Side-chain preferences of a nanobody against a Deinococcus GrpB family protein

A tryptophan in a loop, with acidic residues on either side, was the most distinctive residue of this site on the target, a GrpB family protein from Deinococcus. The binder was a 115-residue nanobody.

Target sequence, possibly one domain of the protein: MTLGLKRGTVALRPSSAEYPALFEEERARVRQSLGALALDIQHVGSTSIPGLAGKPILDLAVGVQTSEQMDACTLPLQAIGYTAFGDREGWGEYFFAKGSDTRRTHYVHLLAISHPKWADYLLFRDVLRRRPDLRDQYGQIKAALAQAHAGNRTQYTAQKGLFVQRVLAEFAC

Starting nanobody: QLQLVESGGGLVQAGGSMRLSCAASRNFFGFITGWHRQAPGKQRELVAKIELRYIEYADSVKGRFTISRDNTKNTVYLQMNSLKVEDTAVYYCAAFDSDEPKYYWGQGTQVTVSS

This is the structural model for those sequences.
């Protein structure tokens, strides 16, 4: 099976040539359910970057016009199989997950188009798509994080954060 | 496991300044880190947080409080200026690892602002 990961586990898979088509299928379902609320729906995260190993879960960024419209997306997304987790990180981004606890398949990151993380999701993806050296560096950090036990995990999380910040700072503009 | 230890709290007169520190037992740069507070009889509330280049403040503290981070010391700071009696609370350092996911909390430090 191309997509699916048990909740609470980490397993990295090679990039799959099926990911773009699977994204387009889910984009169509999300578009139909949200109608005019969804101004843009983008393939983001590791599965959007050819050649990058990652969790076999599609990340979709769904952009709305204003933060006040985000609550209106909850029932439509639930109707197509998403579980709502709200603004779990407190940055004004709603998180949704599709699939059972034994097989998560899709994540939706819902935010206003004006939110700074919207542009950052796209920038990070686009840089790694065109820079195989950066893609491979990121892949090595993620592989080490997936292998780490609790004693080392925070060091690799910090390395991941520093890498992301460096890419965003260097290529913003 | 990540351990967080707050310091710097105490008694201060209204209008004064105070800096809180939160030392982490290891590097936590990629985490969402910040400060929450709980006044007597109130719910714990976010004061300020930082993740990478993203910073957010509660409306009640904007312009008066500044969060900053020293990655070489594994420490996050809260500089509190123009303190008001309403800022009296126990202040908690928090770090959130979104990959786990899990919150880590300090034990809290008391800040008392006298009129």
């Amino acid at each position: 099976m191309t997509l699916g990961l048990k909740r609470g586990t980490v397993a990295l898979r090679p990039s799959s040539a099926e990911y773009p088509a699977l994204f387009e299928e889910e984009r169509a379902r999300v578009r139909q359910s949200l109608g005019a609320l969804a101004l843009d729906i983008q393939h983001v995260g590791s599965t959007s970057i050819p050649g990058l190993a990652g969790k076999p879960i599609l990340d979709l960024a769904v952009g709305v016009q204003t933060s006040e419209q985000m609550d209106a997306c909850t029932l439509p997304l639930q109707a197509i199989g998403y579980t709502a987790f709200g603004d779990r990180e407190g940055w004004g981004e709603y998180f949704f997950a599709k699939g059972s606890d034994t097989r998560r398949t899709h994540y939706v990151h819902l935010l206003a188009i004006s939110h700074p993380k919207w542009a950052d999701y796209l920038l990070f993806r686009d840089v790694l798509r065109r820079r195989p050296d950066l893609r491979d560096q990121y892949g090595q950090i993620k592989a080490a994080l997936a292998q780490a036990h609790a004693g080392n995990r925070t060091q690799y999380t910090a390395q991941k954060g520093l890498f992301v910040q460096r890419v965003l700072a260097e290529f913003a503009c | 496991q990540l351990q967080l230890v707050e310091s710097g709290g105490g008694l201060v007169q209204a209008g004064g300044s105070m800096r809180l520190s939160c030392a982490a037992s290891r590097n936590f740069f990629g985490f969402i880190t910040g400060w929450h507070r709980q006044a007597p009889g109130k719910q714990r509330e976010l004061v300020a947080k930082i993740e990478l280049r993203y910073i957010e403040y509660a409306d009640s503290v904007k312009g008066r409080f500044t969060i900053s981070r020293d990655n070489t010391k594994n420490t996050v700071y809260l500089q509190m200026n123009s303190l008001k009696v309403e800022d009296t609370a126990v202040y908690y350092c928090a770090a959130f690892d979104s990959d786990e996911p899990k919150y880590y909390w300090g034990q809290g430090t008391q800040v008392t602002v006298s009129s």

All structures and effects here were computed, and none was measured in an experiment. Numbering runs sequentially along each chain and follows no antibody scheme. Every swap was made in the binder, and each design was built on and compared with the best one so far, called the reference.

1. The swap p.Arg26Ser, in CDR1, was predicted to improve binding greatly. The starting nanobody had no reliable placement on the target, whereas this design settled into a pose with Ser26 hydrogen bonded to target Thr154. A short hydroxyl side chain probably suited that spot on the helix better than a long, charged one. This design became the reference.

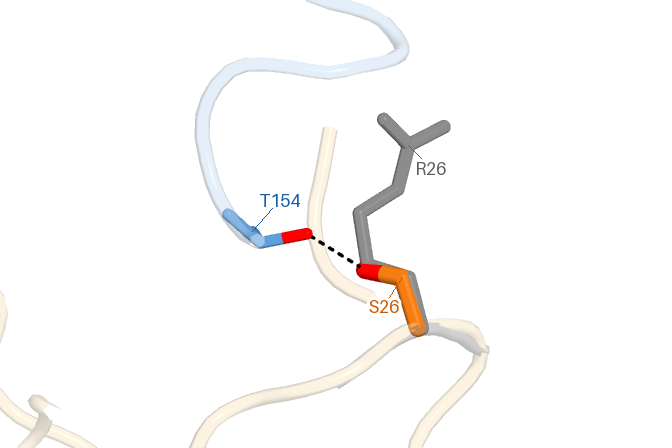
The swap p.Arg26Ser beside target Thr154, with the old side chain in gray, the new one in orange and the target in blue. These views use one predicted model apiece and draw its polar contacts as dashes; the description keeps to bonds found in a majority of the models.

2. In CDR3, p.Pro101Phe was expected to hurt. Proline had rested against target Phe85, but the phenylalanine lay against target Arg88, and the whole nanobody shifted. New contacts formed with target Gln165 and Glu89, while binder His36 and Leu46 left Trp91, the target's loop tryptophan. The larger ring apparently could not take proline's place, and Pro101 stayed.

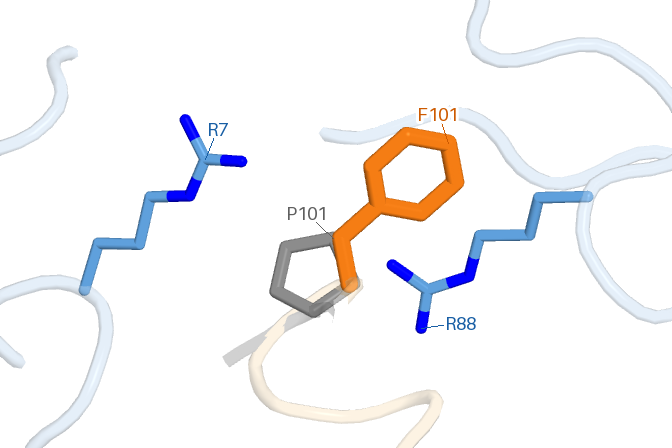
The swap p.Pro101Phe with target Arg7 and Arg88.

3. Another CDR3 swap, p.Asp97Gln, was predicted to impair binding severely. Asp97 had no persistent partner on the target, yet with glutamine no dependable pose emerged. The contacts did not explain this, although the longer side chain may have disturbed the loop's shape. The swap was dropped.

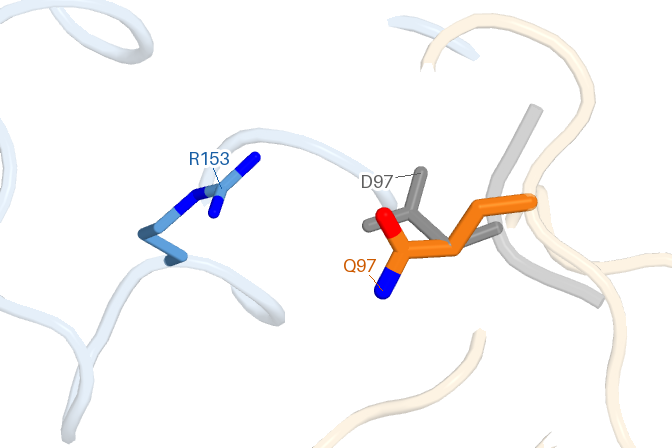
The swap p.Asp97Gln near target Arg153.

4. Two residues along, p.Asp99Ser was expected to hurt badly. Asp99 had formed a salt bridge with target Lys160 and a backbone hydrogen bond to target Lys55. Serine could not supply a negative charge to these lysines, which plausibly explained why the design had no convincing placement. The reference kept its aspartate.

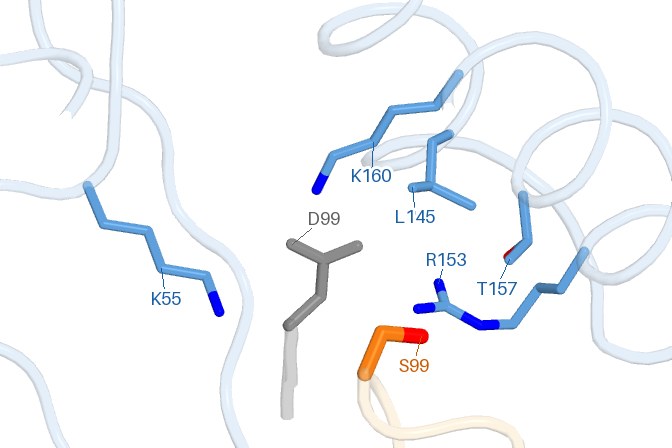
The swap p.Asp99Ser among target Lys55, Leu145, Arg153, Thr157 and Lys160.

5. Together, p.Tyr54Lys in CDR2 and p.Pro101Asp and p.Tyr103Arg in CDR3 were predicted to impair binding. Tyr54 had lain against target Pro116 and Lys117 and hydrogen bonded to Asp120; in the shifted pose, Lys54 met target Trp91 instead. Asp101 traded proline's contact with target Phe85 for salt bridges to Arg7 and Arg88, and Arg103 traded tyrosine's contact with target Gly86 for a hydrogen bond to the Arg88 backbone. Binder Ser26 also lost its bond to target Thr154. The new charge pairs seemingly did not repay the losses, though no single swap could be blamed. None was kept.

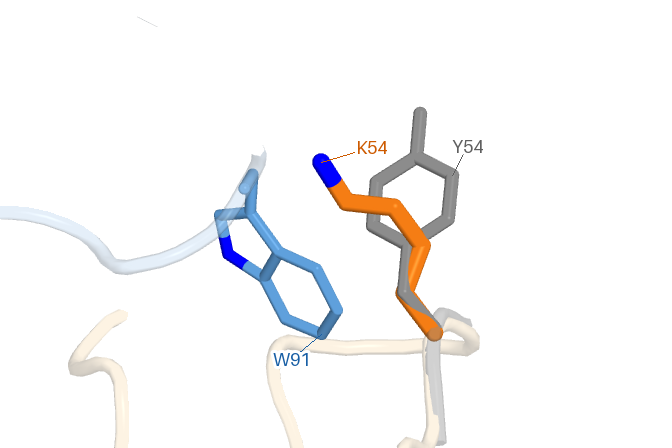
The swap p.Tyr54Lys with target Trp91.

6. The combination of p.Arg53Lys and p.Tyr54Trp in CDR2 with p.Asp97Thr in CDR3 was expected to help. Lys53 preserved the salt bridge to target Asp120. Trp54 still hydrogen bonded to that aspartate, and its ring lay against target Lys117, Asp120 and Leu168. Thr97, like the aspartate before it, had no lasting contact. Elsewhere, binder Glu56 reached target His115 and binder Ser98 reached target Phe95, while binder Ile32 and His36 left target Trp91. The broader indole may have added packing without giving up a hydrogen bond donor, but its share was not isolated. All three swaps entered the reference.

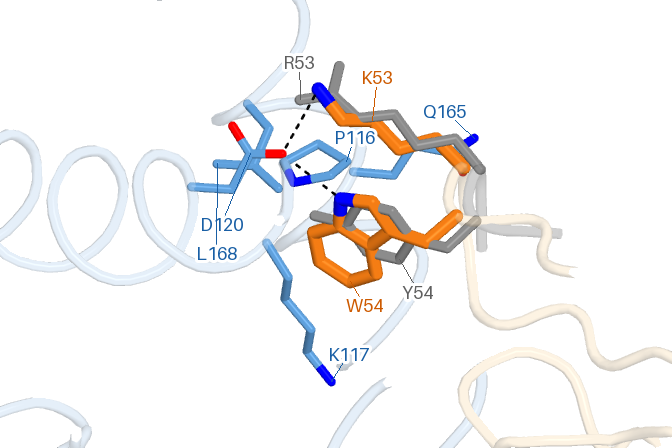
The swaps p.Tyr54Trp and p.Arg53Lys with target Pro116, Lys117, Asp120, Gln165 and Leu168.

7. With p.Trp54Glu in CDR2, predicted binding was greatly impaired. The indole's packing and hydrogen bond were removed, and no trustworthy pose remained. Glutamate offered little nonpolar surface for target Leu168 and would have put a negative charge beside target Asp120, both likely penalties. Trp54 was retained.

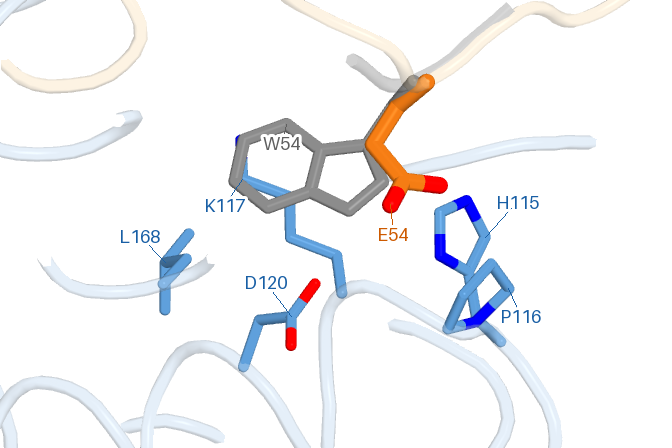
The swap p.Trp54Glu with target His115, Pro116, Lys117, Asp120 and Leu168.

8. Back in CDR1, p.Asn27His was expected to hurt a great deal. Asn27 had sat against target Ala158, and the histidine design could not be placed with any certainty. The ring may have been too bulky so close to the helix, though that modest contact hardly explained so large an effect. The reference stood.

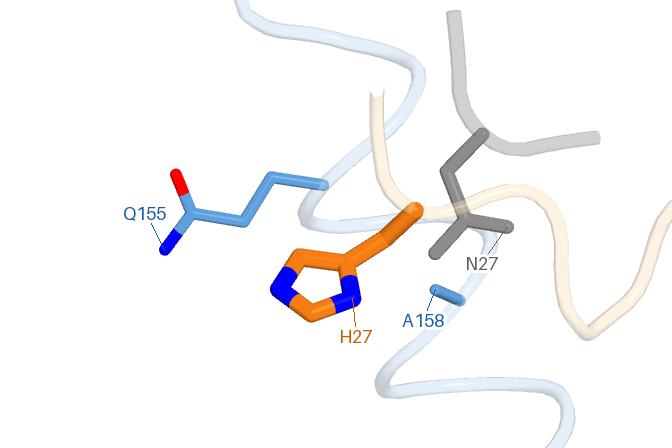
The swap p.Asn27His beside target Gln155 and Ala158.

9. The CDR1 swap p.Thr33Met was predicted to improve binding substantially. Neither threonine nor methionine made a sustained contact with the target, so direct contacts did not account for it. Framework His36 of the binder did gain packing against target Asp87. Methionine may have filled space within the nanobody and steadied its binding face. The swap was carried forward.

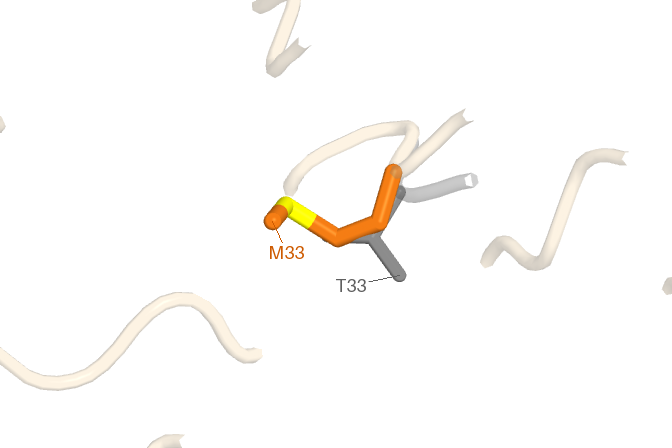
The swap p.Thr33Met, with no target residue near enough to be drawn.

10. In the same loop, p.Gly30Leu was expected to hurt severely. Gly30 had only grazed target Thr157 and Gly161, and leucine left the nanobody without a credible pose. Glycine probably allowed a close approach to the helix, or a backbone turn that leucine could not easily adopt. It stayed in the reference.

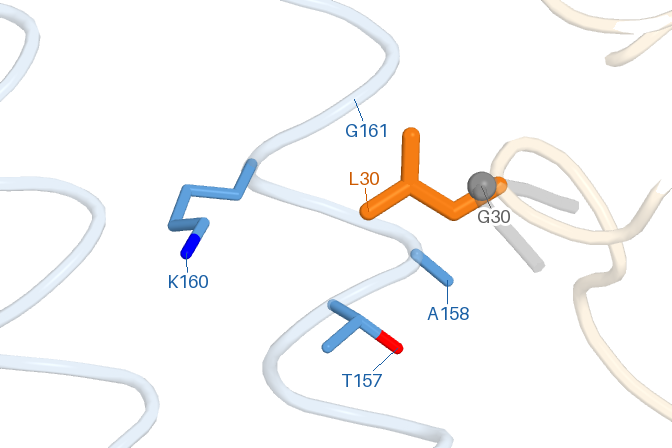
The swap p.Gly30Leu with target Thr157, Ala158, Lys160 and Gly161.

11. Shortening a CDR2 side chain with p.Leu52Ala was predicted to impair binding sharply. Leu52 had covered target Gly161 and Val164, and the alanine design found no settled position. A glycine in a helix leaves a shallow hollow, which leucine presumably filled and a methyl group could not. The swap was discarded.

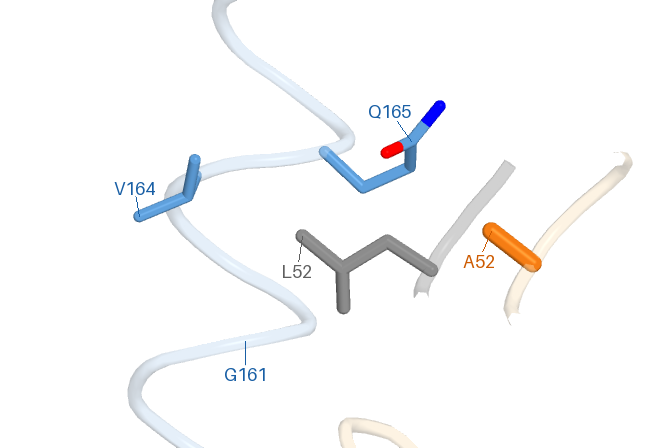
The swap p.Leu52Ala facing target Gly161, Val164 and Gln165.

12. A design carrying p.Ser26Arg and p.Phe31Tyr in CDR1 and p.Thr97Asp in CDR3 was expected to hurt. Arg26 lacked serine's hydrogen bond to target Thr154, though it lay against that residue and bonded to the backbone of target Gly151. Tyr31 covered target Thr154 and Thr157 as phenylalanine had, and position 97 went from brushing target Thr157 to brushing Arg153. Binder Asp99 lost its hold on target Tyr156 and Thr157. The result agreed with the preference for serine in design 1, but the three effects could not be separated. The reference was unchanged.

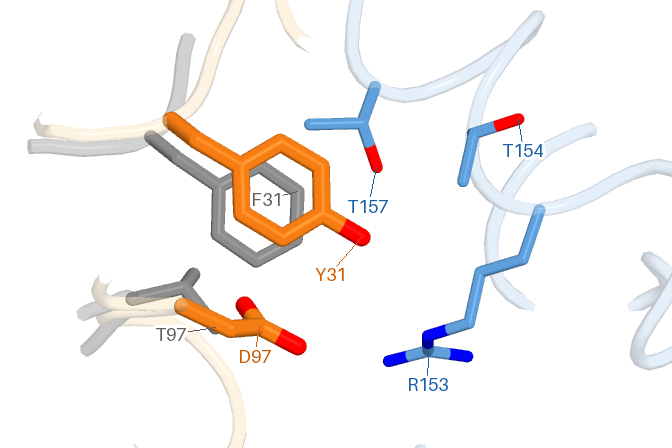
The swaps p.Phe31Tyr and p.Thr97Asp with target Arg153, Thr154 and Thr157.

13. Made on the current reference, p.Pro101Phe was predicted to impair binding heavily. By now Pro101 was nestled among target Phe85, Phe95 and Tyr107, with a backbone hydrogen bond to target Arg7. Phenylalanine had shifted the pose in design 2, and here it gave no reliable pose at all. The aromatic cluster seemed to suit the compact proline, which was kept.

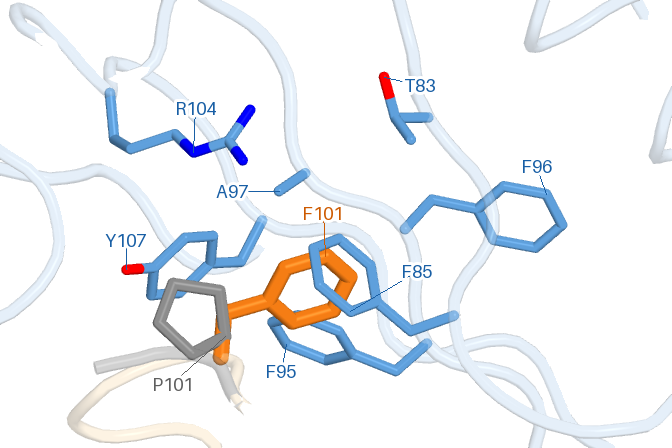
The swap p.Pro101Phe with target residues including Phe85, Phe95 and Tyr107.

14. Also in CDR3, p.Ser98Asp was expected to hurt considerably. Ser98 had rested on target Phe95, whereas aspartate only skimmed target Lys55. Binder Asp99 gained a contact with target Leu145, but framework His36 and Arg44 lost their hydrogen bond and salt bridge to target Asp87. A carboxylate was probably unwelcome against the aromatic ring, with effects that spread across the interface. Ser98 remained.

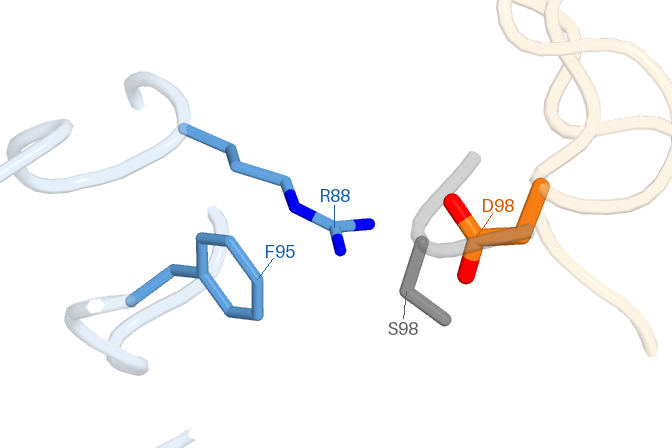
The swap p.Ser98Asp with target Arg88 and Phe95.

15. For p.Pro101Leu, the prediction was severely impaired binding. Leucine was hydrophobic enough for the target's aromatic cluster, yet no well-defined complex formed. This suggested that proline's shape or its restraint of the CDR3 backbone mattered more than hydrophobicity alone. The swap was not kept.

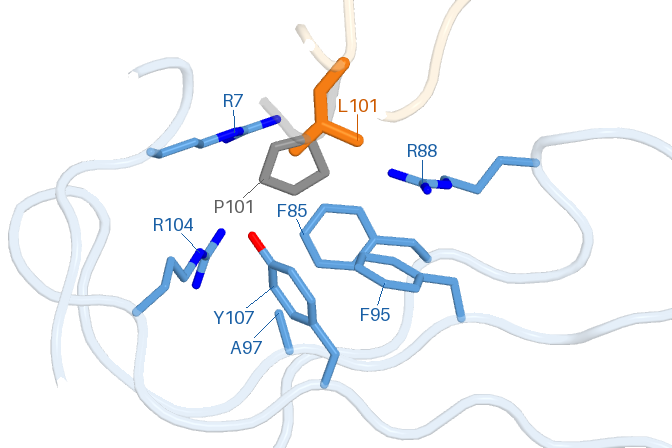
The swap p.Pro101Leu with target residues including Arg7, Phe85, Phe95 and Tyr107.

16. Adding a hydroxyl in CDR3 through p.Phe96Tyr was expected to hurt greatly. Binder Phe96 had pressed against target Phe85 and Phe95, and with tyrosine the pose became uncertain. The hydroxyl may have lacked either room or a hydrogen bond partner in that nonpolar patch. The reference kept phenylalanine.

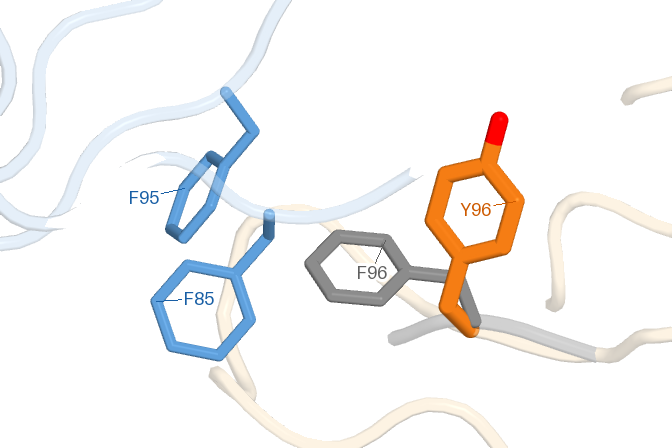
The swap p.Phe96Tyr beside target Phe85 and Phe95.

17. In CDR2, p.Leu52Phe was predicted to impair binding markedly. The ring still met target Gly161 but touched Gln165 in place of Val164. Binder Glu56 gained a hydrogen bond to the backbone of target Gly92, while binder Arg44, Ala58 and Phe96 lost contacts with target Asp87, Trp91 and Phe85, respectively. Taken with the alanine result, this pointed to a spot sized for leucine, which stayed.

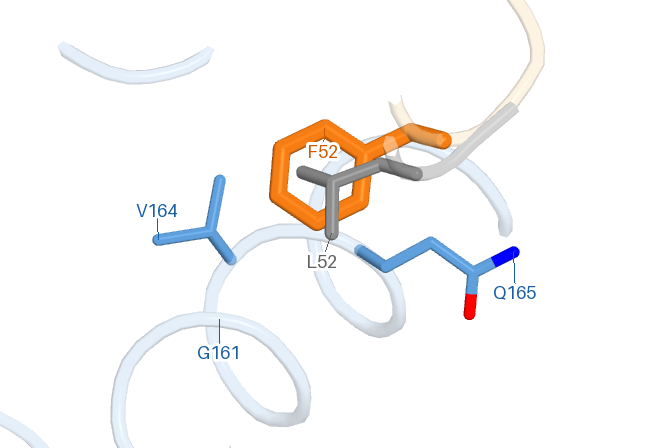
The swap p.Leu52Phe facing target Gly161, Val164 and Gln165.

The best of the series was design 9, which carried p.Arg26Ser, p.Thr33Met, p.Arg53Lys, p.Tyr54Trp and p.Asp97Thr. Its interface was modelled with confidence, and it was predicted to bind far better than the starting nanobody.

Its sequence: QLQLVESGGGLVQAGGSMRLSCAASSNFFGFIMGWHRQAPGKQRELVAKIELKWIEYADSVKGRFTISRDNTKNTVYLQMNSLKVEDTAVYYCAAFTSDEPKYYWGQGTQVTVSS

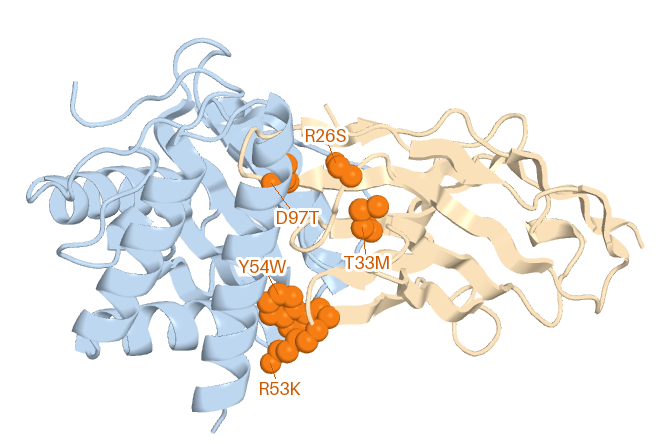
The whole complex, with the target in pale blue, the binder in pale orange and the side chains that differ from the start as orange spheres.

Along the target helix running from Thr154 to Leu168, the predictions favored closely fitted binder side chains: serine at 26, asparagine at 27, glycine at 30 and leucine at 52, with Phe29 and Phe31 lying on the helix. Around target Asp120 they favored a positive charge at binder 53 and an aromatic hydrogen bond donor at 54. Methionine was preferred at binder 33 despite having no steady contact.

Against the target's Phe85, Phe95 and Tyr107, the preferred CDR3 residues were Phe96, a small neutral Ser98 and Pro101, with Asp99 pairing with target Lys55 and Lys160. In the best model, binder His36 and Arg44 also held target Asp87, while binder Leu46, Lys49, Glu56 and Ala58 surrounded target Trp91. The predictions argued against acids at binder 54 or 98, losing the acid at 99, resizing 52, and the larger side chains tried at 26, 27, 30, 96, 97 and 101.